# Minibinder variants against Neorickettsia CyaY

The target is the CyaY protein of Neorickettsia.

Target sequence: MAGNRLRKQRMKRWCYIWPRGFPWIFLHAMNSEIHFAKLSAVVFDEIVALAGRSPLCDEYDCNEGVVELFLRQGAFLIVGKADLGEIWVSSLAIGAERFYLDDGKRFVNKSGEEIVSWIKKILQL

Starting binder: DHEKVKRALARAIVRTAGALDRVLGAGASDETIDNLITALLIAIVAYVDVDYADRKAKRERGEPQ

The two are predicted to dock like this:
Amino acid sequence: MAGNRLRKQRMKRWCYIWPRGFPWIFLHAMNSEIHFAKLSAVVFDEIVALAGRSPLCDEYDCNEGVVELFLRQGAFLIVGKADLGEIWVSSLAIGAERFYLDDGKRFVNKSGEEIVSWIKKILQL
Amino acid sequence: DHEKVKRALARAIVRTAGALDRVLGAGASDETIDNLITALLIAIVAYVDVDYADRKAKRERGEPQ
């Protein structure tokens, strides 16, 4: 009775592996990452625009989800961390700064400063 | 394009590792070393995230890993 055992195993696995509301949880996670991608893309575009205006920035490179700013004081790496809803900034001088999605609207660090405003200070704009 | 992003991150890893090597030779402070280790970690984590996304996308299209 191989088919009978297989049906019982599939039902048991569905009940224990896929918690109640799994499609809702999956759809919610997808929507959160889509929301992050839209908001972070706007932020990355703004940062690139600032980099183009700054005399401190010699070069920049923008690839999906990653921005590099090459300043006289050293390179800054800006990456989106979609699974956490964060944007991470690193440089040789400062180590790291994390920007958290605040109320689903803005990316702010632990001091409450918004990422574009923070980058403006780095670029002396 | 996952390949472009991975190359950019690989270059960032190499730059950061090179900077770390140089400051170790110059007797840098613990704070400077810690900053460079953190920057290296971020670049590596970003690379791994992009590589995972690349492999996932290839599986969904039926391409080899």
């Amino acid at each position: 009775m191989a088919g009978n055992r297989l049906r019982k195993q599939r039902m048991k696995r569905w009940c224990y592996i896929w918690p109640r509301g799994f499609p809702w949880i999956f759809l919610h996670a997808m929507n959160s990452e889509i929301h992050f991608a839209k908001l972070s893309a706007v932020v990355f575009d703004e940062i690139v625009a600032l980099a183009g205006r700054s005399p401190l920035c010699d070069e920049y490179d923008c690839n999906e989800g990653v921005v590099e700013l090459f300043l006289r004081q050293g390179a800054f790496l800006i990456v989106g961390k979609a699974d956490l809803g964060e944007i991470w900034v690193s440089s040789l001088a400062i180590g790291a700064e994390r920007f958290y999605l605040d109320d689903g609207k803005r990316f702010v660090n632990k001091s409450g400063e918004e990422i574009v405003s923070w980058i403006k200070k780095i670029l002396q704009l | 394009d996952h390949e472009k992003v991975k190359r950019a991150l690989a270059r960032a890893i190499v730059r950061t590792a090179g900077a770390l090597d140089r400051v170790l030779g110059a007797g840098a402070s613990d704070e400077t070393i810690d900053n460079l280790i953190t920057a290296l970690l971020i670049a590596i984590v970003a690379y791994v995230d992009v590589d995972y996304a690349d492999r996932k996308a290839k599986r969904e299209r039926g391409e080899p890993q």

All structures and binding effects here are model predictions, and experiments might show otherwise.

Design 1. L9I and V45D alter both binder helices. Leu9, in helix 1, rests against target Val66 and Leu77; Val45, in helix 2, against target Lys81 and Trp88. Predicted affinity falls far below that of the start, which remains the working design. No reliable pose emerges. Burying a charge beside tryptophan may be costly, but the substitutions' effects cannot be separated.

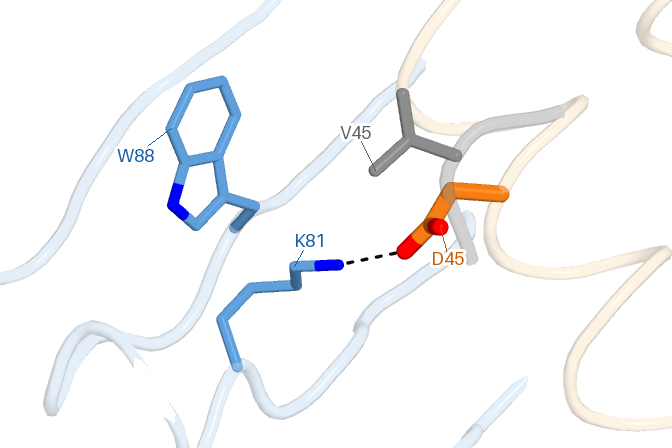
V45D beside target Lys81 and Trp88, with the old side chain gray, the new one orange and target residues blue. Only one of the repeated predictions is pictured each time, with dashes for its possible hydrogen bonds; the text goes by what most predictions agree on, which may be fewer bonds.

Design 2. A39N accompanies D49Y. Binder Ala39 grazes target Ser90, Ser91 and Gly95, while Asp49 forms a salt bridge with target Lys81, near the like-charged Asp83. The pair underperforms badly in silico. The model cannot place it confidently; a lost charge pair or crowding at position 39 could be responsible.

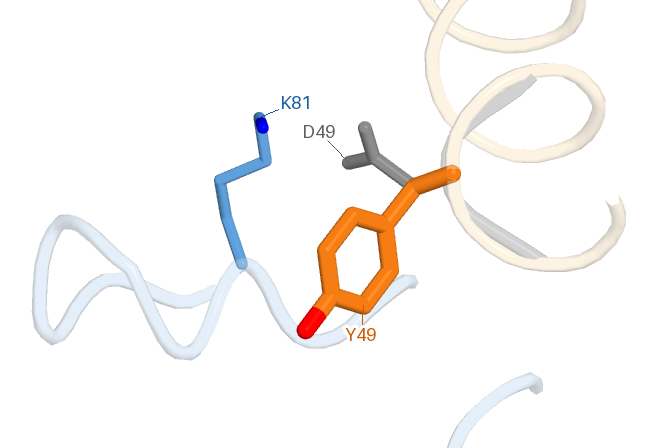
D49Y laid onto the earlier pose, near target Lys81.

Design 3. R15N replaces an arginine that pairs with target Glu68 and lies against Phe70. The variant is far less likely to bind, by the model. Its pose is uncertain, but short, neutral asparagine presumably reproduces neither contact.

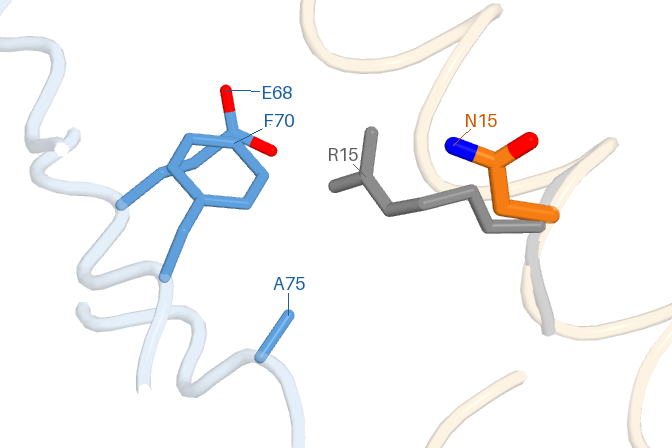
R15N on the earlier pose, with target Glu68, Phe70 and Ala75.

Design 4. L9V shortens the side chain touching target Val66 and Leu77. Predicted affinity is lower. There is no dependable pose, though valine may fit this hydrophobic patch less fully.

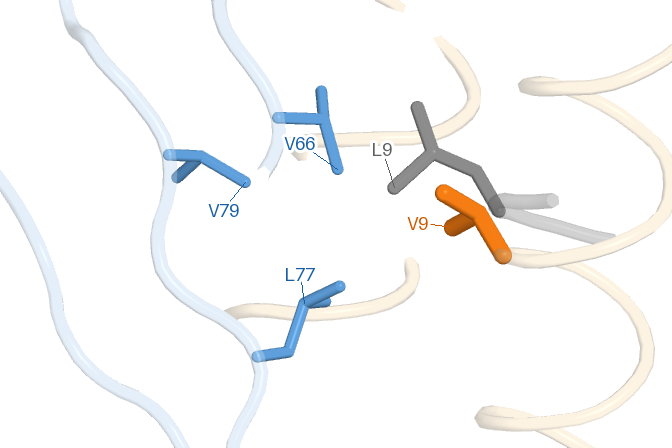
L9V with target Val66, Leu77 and Val79.

Design 5. I42V trims a carbon from a helix 2 residue contacting target Trp88, Ser90 and Ala96. It comes out far ahead in the prediction and becomes the working design. Valine keeps the first two contacts and gives up the third. The smaller side chain may let the helix seat more comfortably.

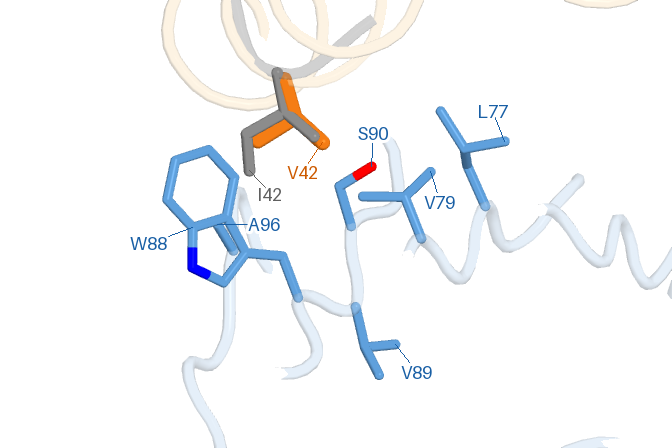
I42V among target residues including Trp88, Ser90 and Ala96.

Design 6. A19D puts a charge where alanine touches target Leu92. Predicted affinity rises, and the substitution joins I42V in the working design. Binder Asp19 has no steady partner. Elsewhere, binder Arg15 regains its contact with target Phe70, and Val5 eases off target Asn63. The benefit may be indirect; these contacts do not clearly explain it.

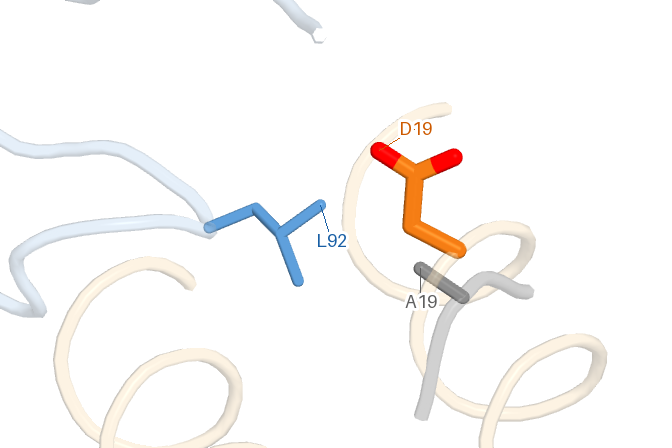
A19D beside target Leu92.

Design 7. A39Q and V45W enlarge the alanine skimming target Ser90, Ser91 and Gly95 and the valine against target Lys81 and Trp88. The variant underperforms the working design in silico. Binder Gln39 hydrogen-bonds to the backbone of target Ala75, and Trp45 additionally reaches target Ile17, Trp18 and Leu84. However, binder Leu9 loses target Leu77, and Asn35 loses target Ala93 and Ile94. The added bulk may disturb more valuable contacts than it creates.

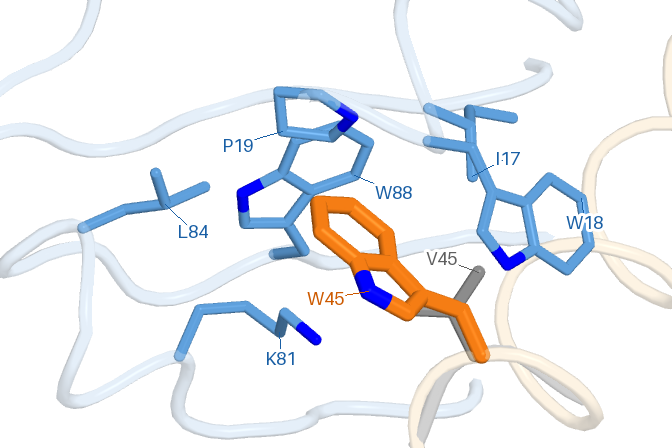
V45W in the new pose, with target Ile17, Trp18, Lys81, Leu84 and Trp88.

Design 8. R15V puts a small hydrophobic residue in place of the partner of target Glu68 and Phe70. Predicted affinity falls steeply. The valine holds no steady contact and the binder shifts, suggesting that arginine helps anchor it.

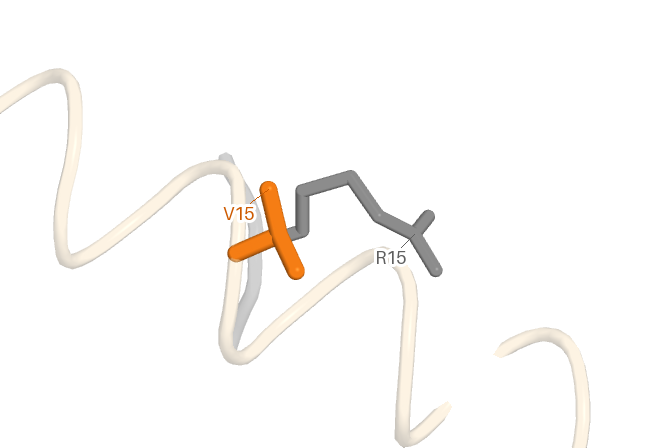
R15V in the new pose, with no target residue close enough to draw.

Design 9. A8N changes an alanine that only brushes target Asn63 and Glu68. It comes out behind in the prediction. The asparagine hydrogen-bonds to target Asp61, and binder Val5 returns to target Asn63. Meanwhile, binder Lys4 and Arg15 lose their packing against target Asn63 and Phe70, respectively, which may outweigh the gains.

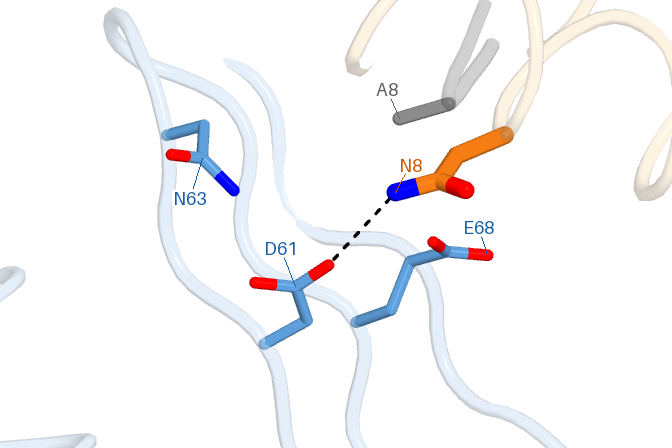
A8N with target Asp61, Asn63 and Glu68.

Design 10. R15M is combined with N35I. Binder Arg15 engages target Glu68 and Phe70; Asn35 hydrogen-bonds to the backbone of target Ala93 and lies along Ile94 and Gly95. By the model, this variant is less likely to bind. It adopts a different pose in which neither new residue makes steady contact, plausibly because two polar anchors are gone.

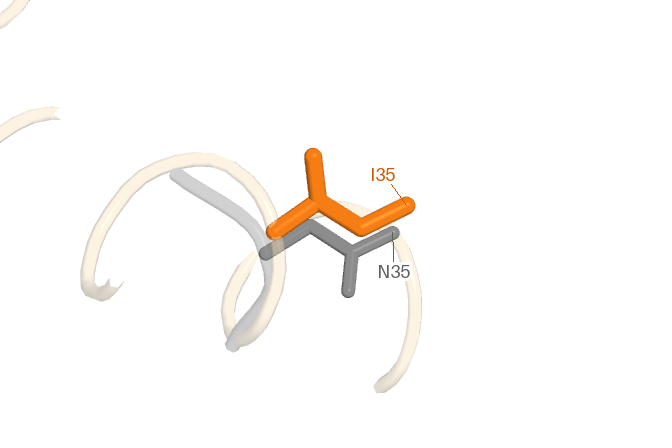
N35I in the new pose, with no target residue within drawing range.

Design 11. A8T adds a hydroxyl and a methyl group to the alanine near target Asn63 and Glu68. Predicted affinity is essentially unchanged, and the working design keeps alanine. Threonine hydrogen-bonds to target Asn63, perhaps only repaying the cost of displacing water.

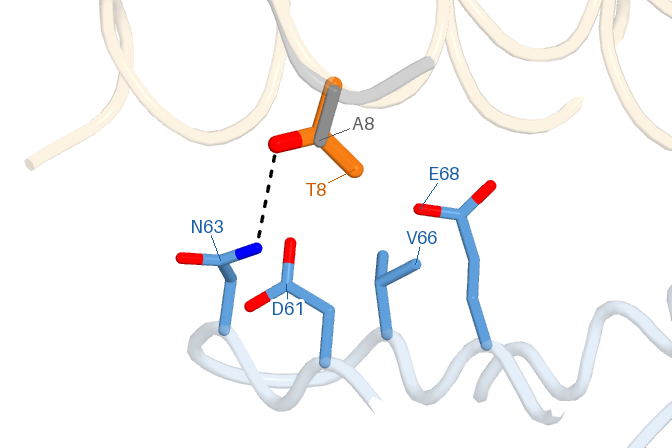
A8T with target Asp61, Asn63, Val66 and Glu68.

Design 12. R15K preserves the positive charge facing target Glu68 and Phe70. The variant comes out far behind in the prediction. Lysine finds no lasting contact. Charge alone thus seems insufficient: arginine's longer reach and flat guanidinium group probably suit the neighboring carboxylate and aromatic ring together.

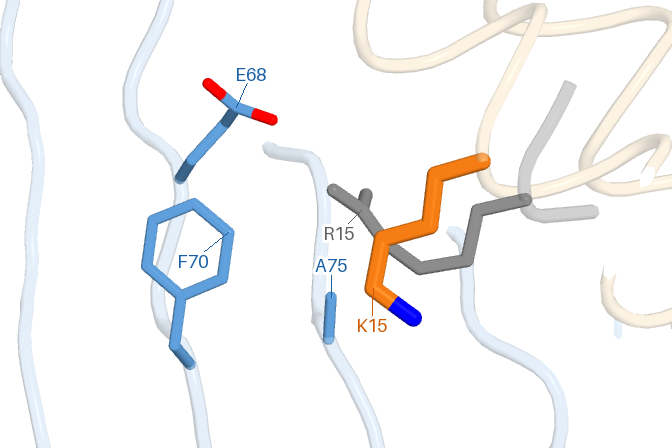
R15K with target Glu68, Phe70 and Ala75.

Design 13. N35F places an aromatic ring where asparagine meets target Ala93, Ile94 and Gly95. Predicted affinity is much lower. No trustworthy pose results. Phenylalanine cannot supply the side-chain hydrogen bond and may be too large here.

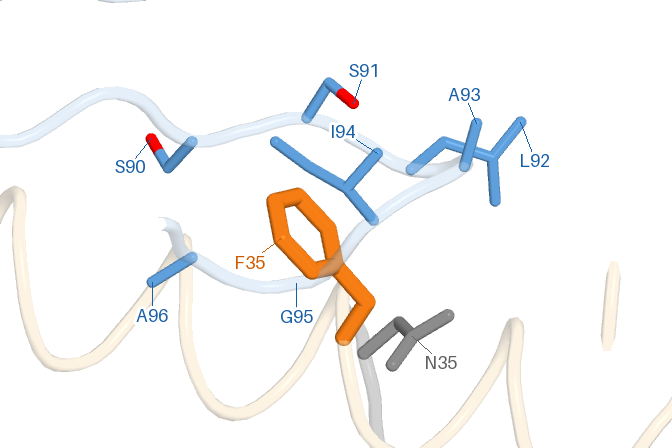
N35F on the earlier pose, beside target Ser90 through Ala96.

Design 14. L9M offers target Val66 and Leu77 an unbranched side chain in place of leucine. In silico, it underperforms by a wide margin. Methionine touches both residues, but the pose shifts. Taken with L9V, this suggests that leucine's shape matters as well as its hydrophobicity.

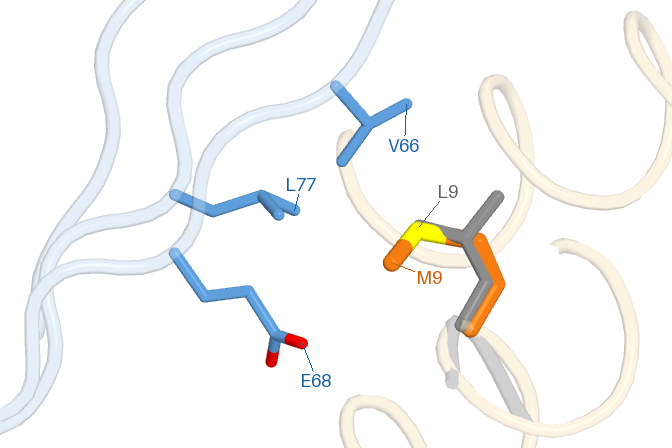
L9M in the new pose, with target Val66, Glu68 and Leu77.

Design 15. K4E and K58E reverse two binder charges. Lys4 leans on target Asn63, whereas Lys58 has no regular target partner. Predicted affinity falls. Binder Glu4 only skims that asparagine, and Glu58 remains unengaged. Repulsion from target Asp61 and Glu64 is plausible, though neither substitution is tested alone.

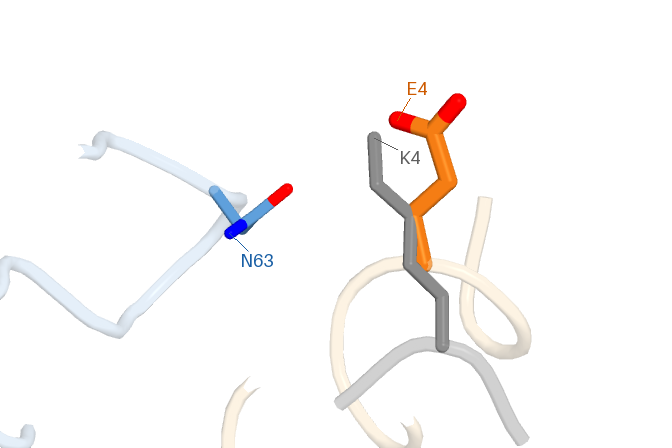
K4E beside target Asn63.

Design 16. T38N and D49N replace a threonine against target Gly95 and Ala96 and the aspartate paired with target Lys81. The model rates binding much less likely. In a different pose, binder Asn38 and Asn49 hydrogen-bond to the backbones of target Ala96 and Ala75, respectively. As in design 2, losing the salt bridge may matter, but a second substitution clouds the comparison.

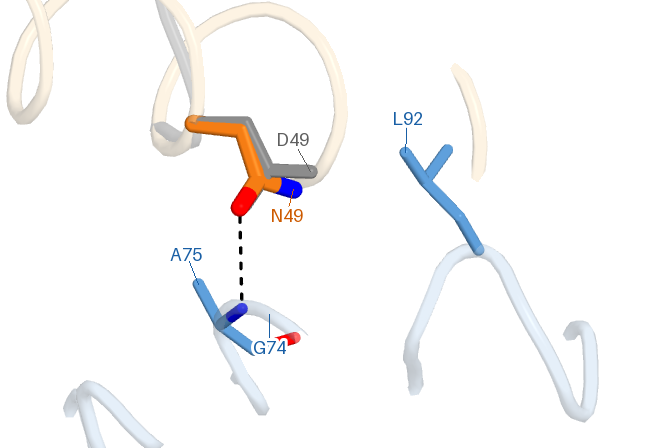
D49N in the new pose, with target Gly74, Ala75 and Leu92.

Design 17. N35R and V42Y enlarge the asparagine bonded to target Ala93 and the valine against target Trp88 and Ser90. Predicted affinity drops sharply. With no convincing pose, crowding at either site is only an inference, though it fits N35F and I42V.

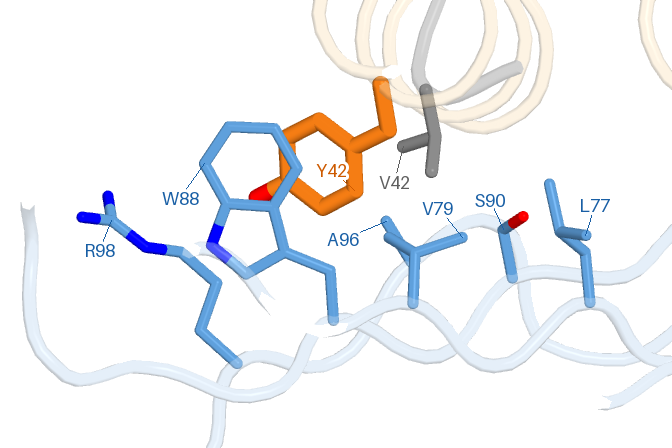
V42Y among target residues including Trp88, Ser90 and Ala96.

Design 18. V5S and A8I change two lightly engaged helix 1 residues: Val5, near target Asn63, Glu64 and Val66, and Ala8, near target Asn63 and Glu68. The pair outperforms the working design in silico and is kept. Binder Ser5 hydrogen-bonds to target Asn63 and the Glu64 backbone, while Ile8 nestles against target Asp61, Cys62, Val66 and Glu68. Binder Asp1 and Lys4 gain hydrogen bonds, and Lys4 forms a salt bridge with target Asp61. Fuller packing and new polar bonds may both help; neither substitution can be credited alone.

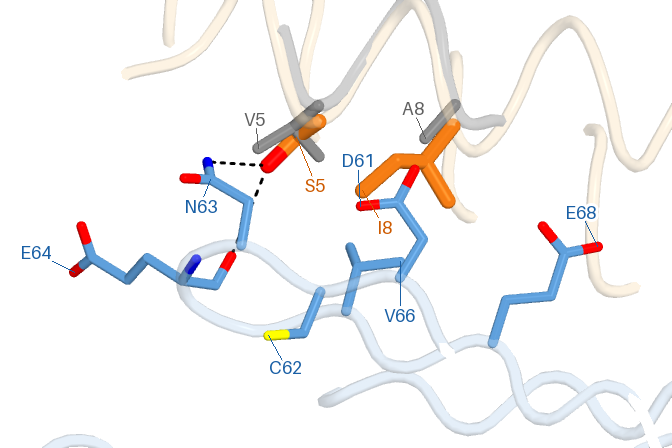
A8I and V5S in the new pose, with target Asp61 through Glu64, Val66 and Glu68.

The best design overall is design 18, which carries V5S, A8I, A19D and I42V and has far higher predicted affinity than the start.

Final binder: DHEKSKRILARAIVRTAGDLDRVLGAGASDETIDNLITALLVAIVAYVDVDYADRKAKRERGEPQ

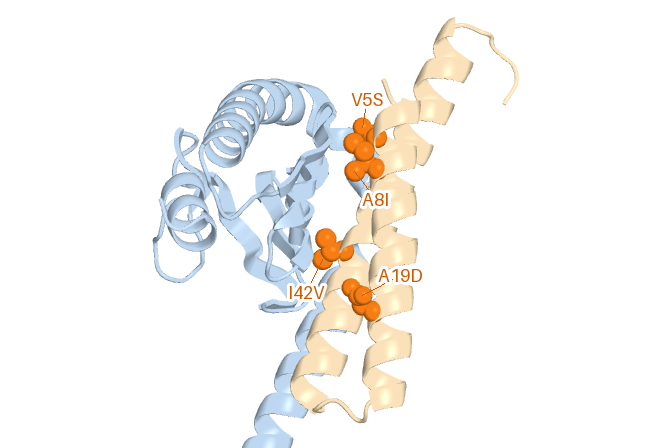
The final complex, with the target pale blue, the binder pale orange and side chains that differ from the start as orange spheres.

On binder helix 1, the predictions favor arginine at position 15, against target Glu68 and Phe70, and leucine at 9, against target Val66 and Leu77. Even conservative replacements fare poorly at both. They also favor a small polar serine at 5 together with a branched hydrophobic isoleucine at 8, along the target stretch from Asp61 to Glu68. Aspartate is preferred to alanine at 19, for unclear reasons.

On helix 2, the predictions favor a compact valine at 42, beside target Trp88 and Ser90, and asparagine at 35, hydrogen-bonding to the target's Leu92 and Ala93 backbone. Valine at 45 and aspartate at 49, both meeting target Lys81, appear worth keeping, although that evidence comes only from paired substitutions.

The modelled results argue against bulky replacements along this face of helix 2, against removing salt bridges, and against judging a substitution by its new contacts alone. A variant can gain a hydrogen bond and still lose predicted affinity while established contacts slip.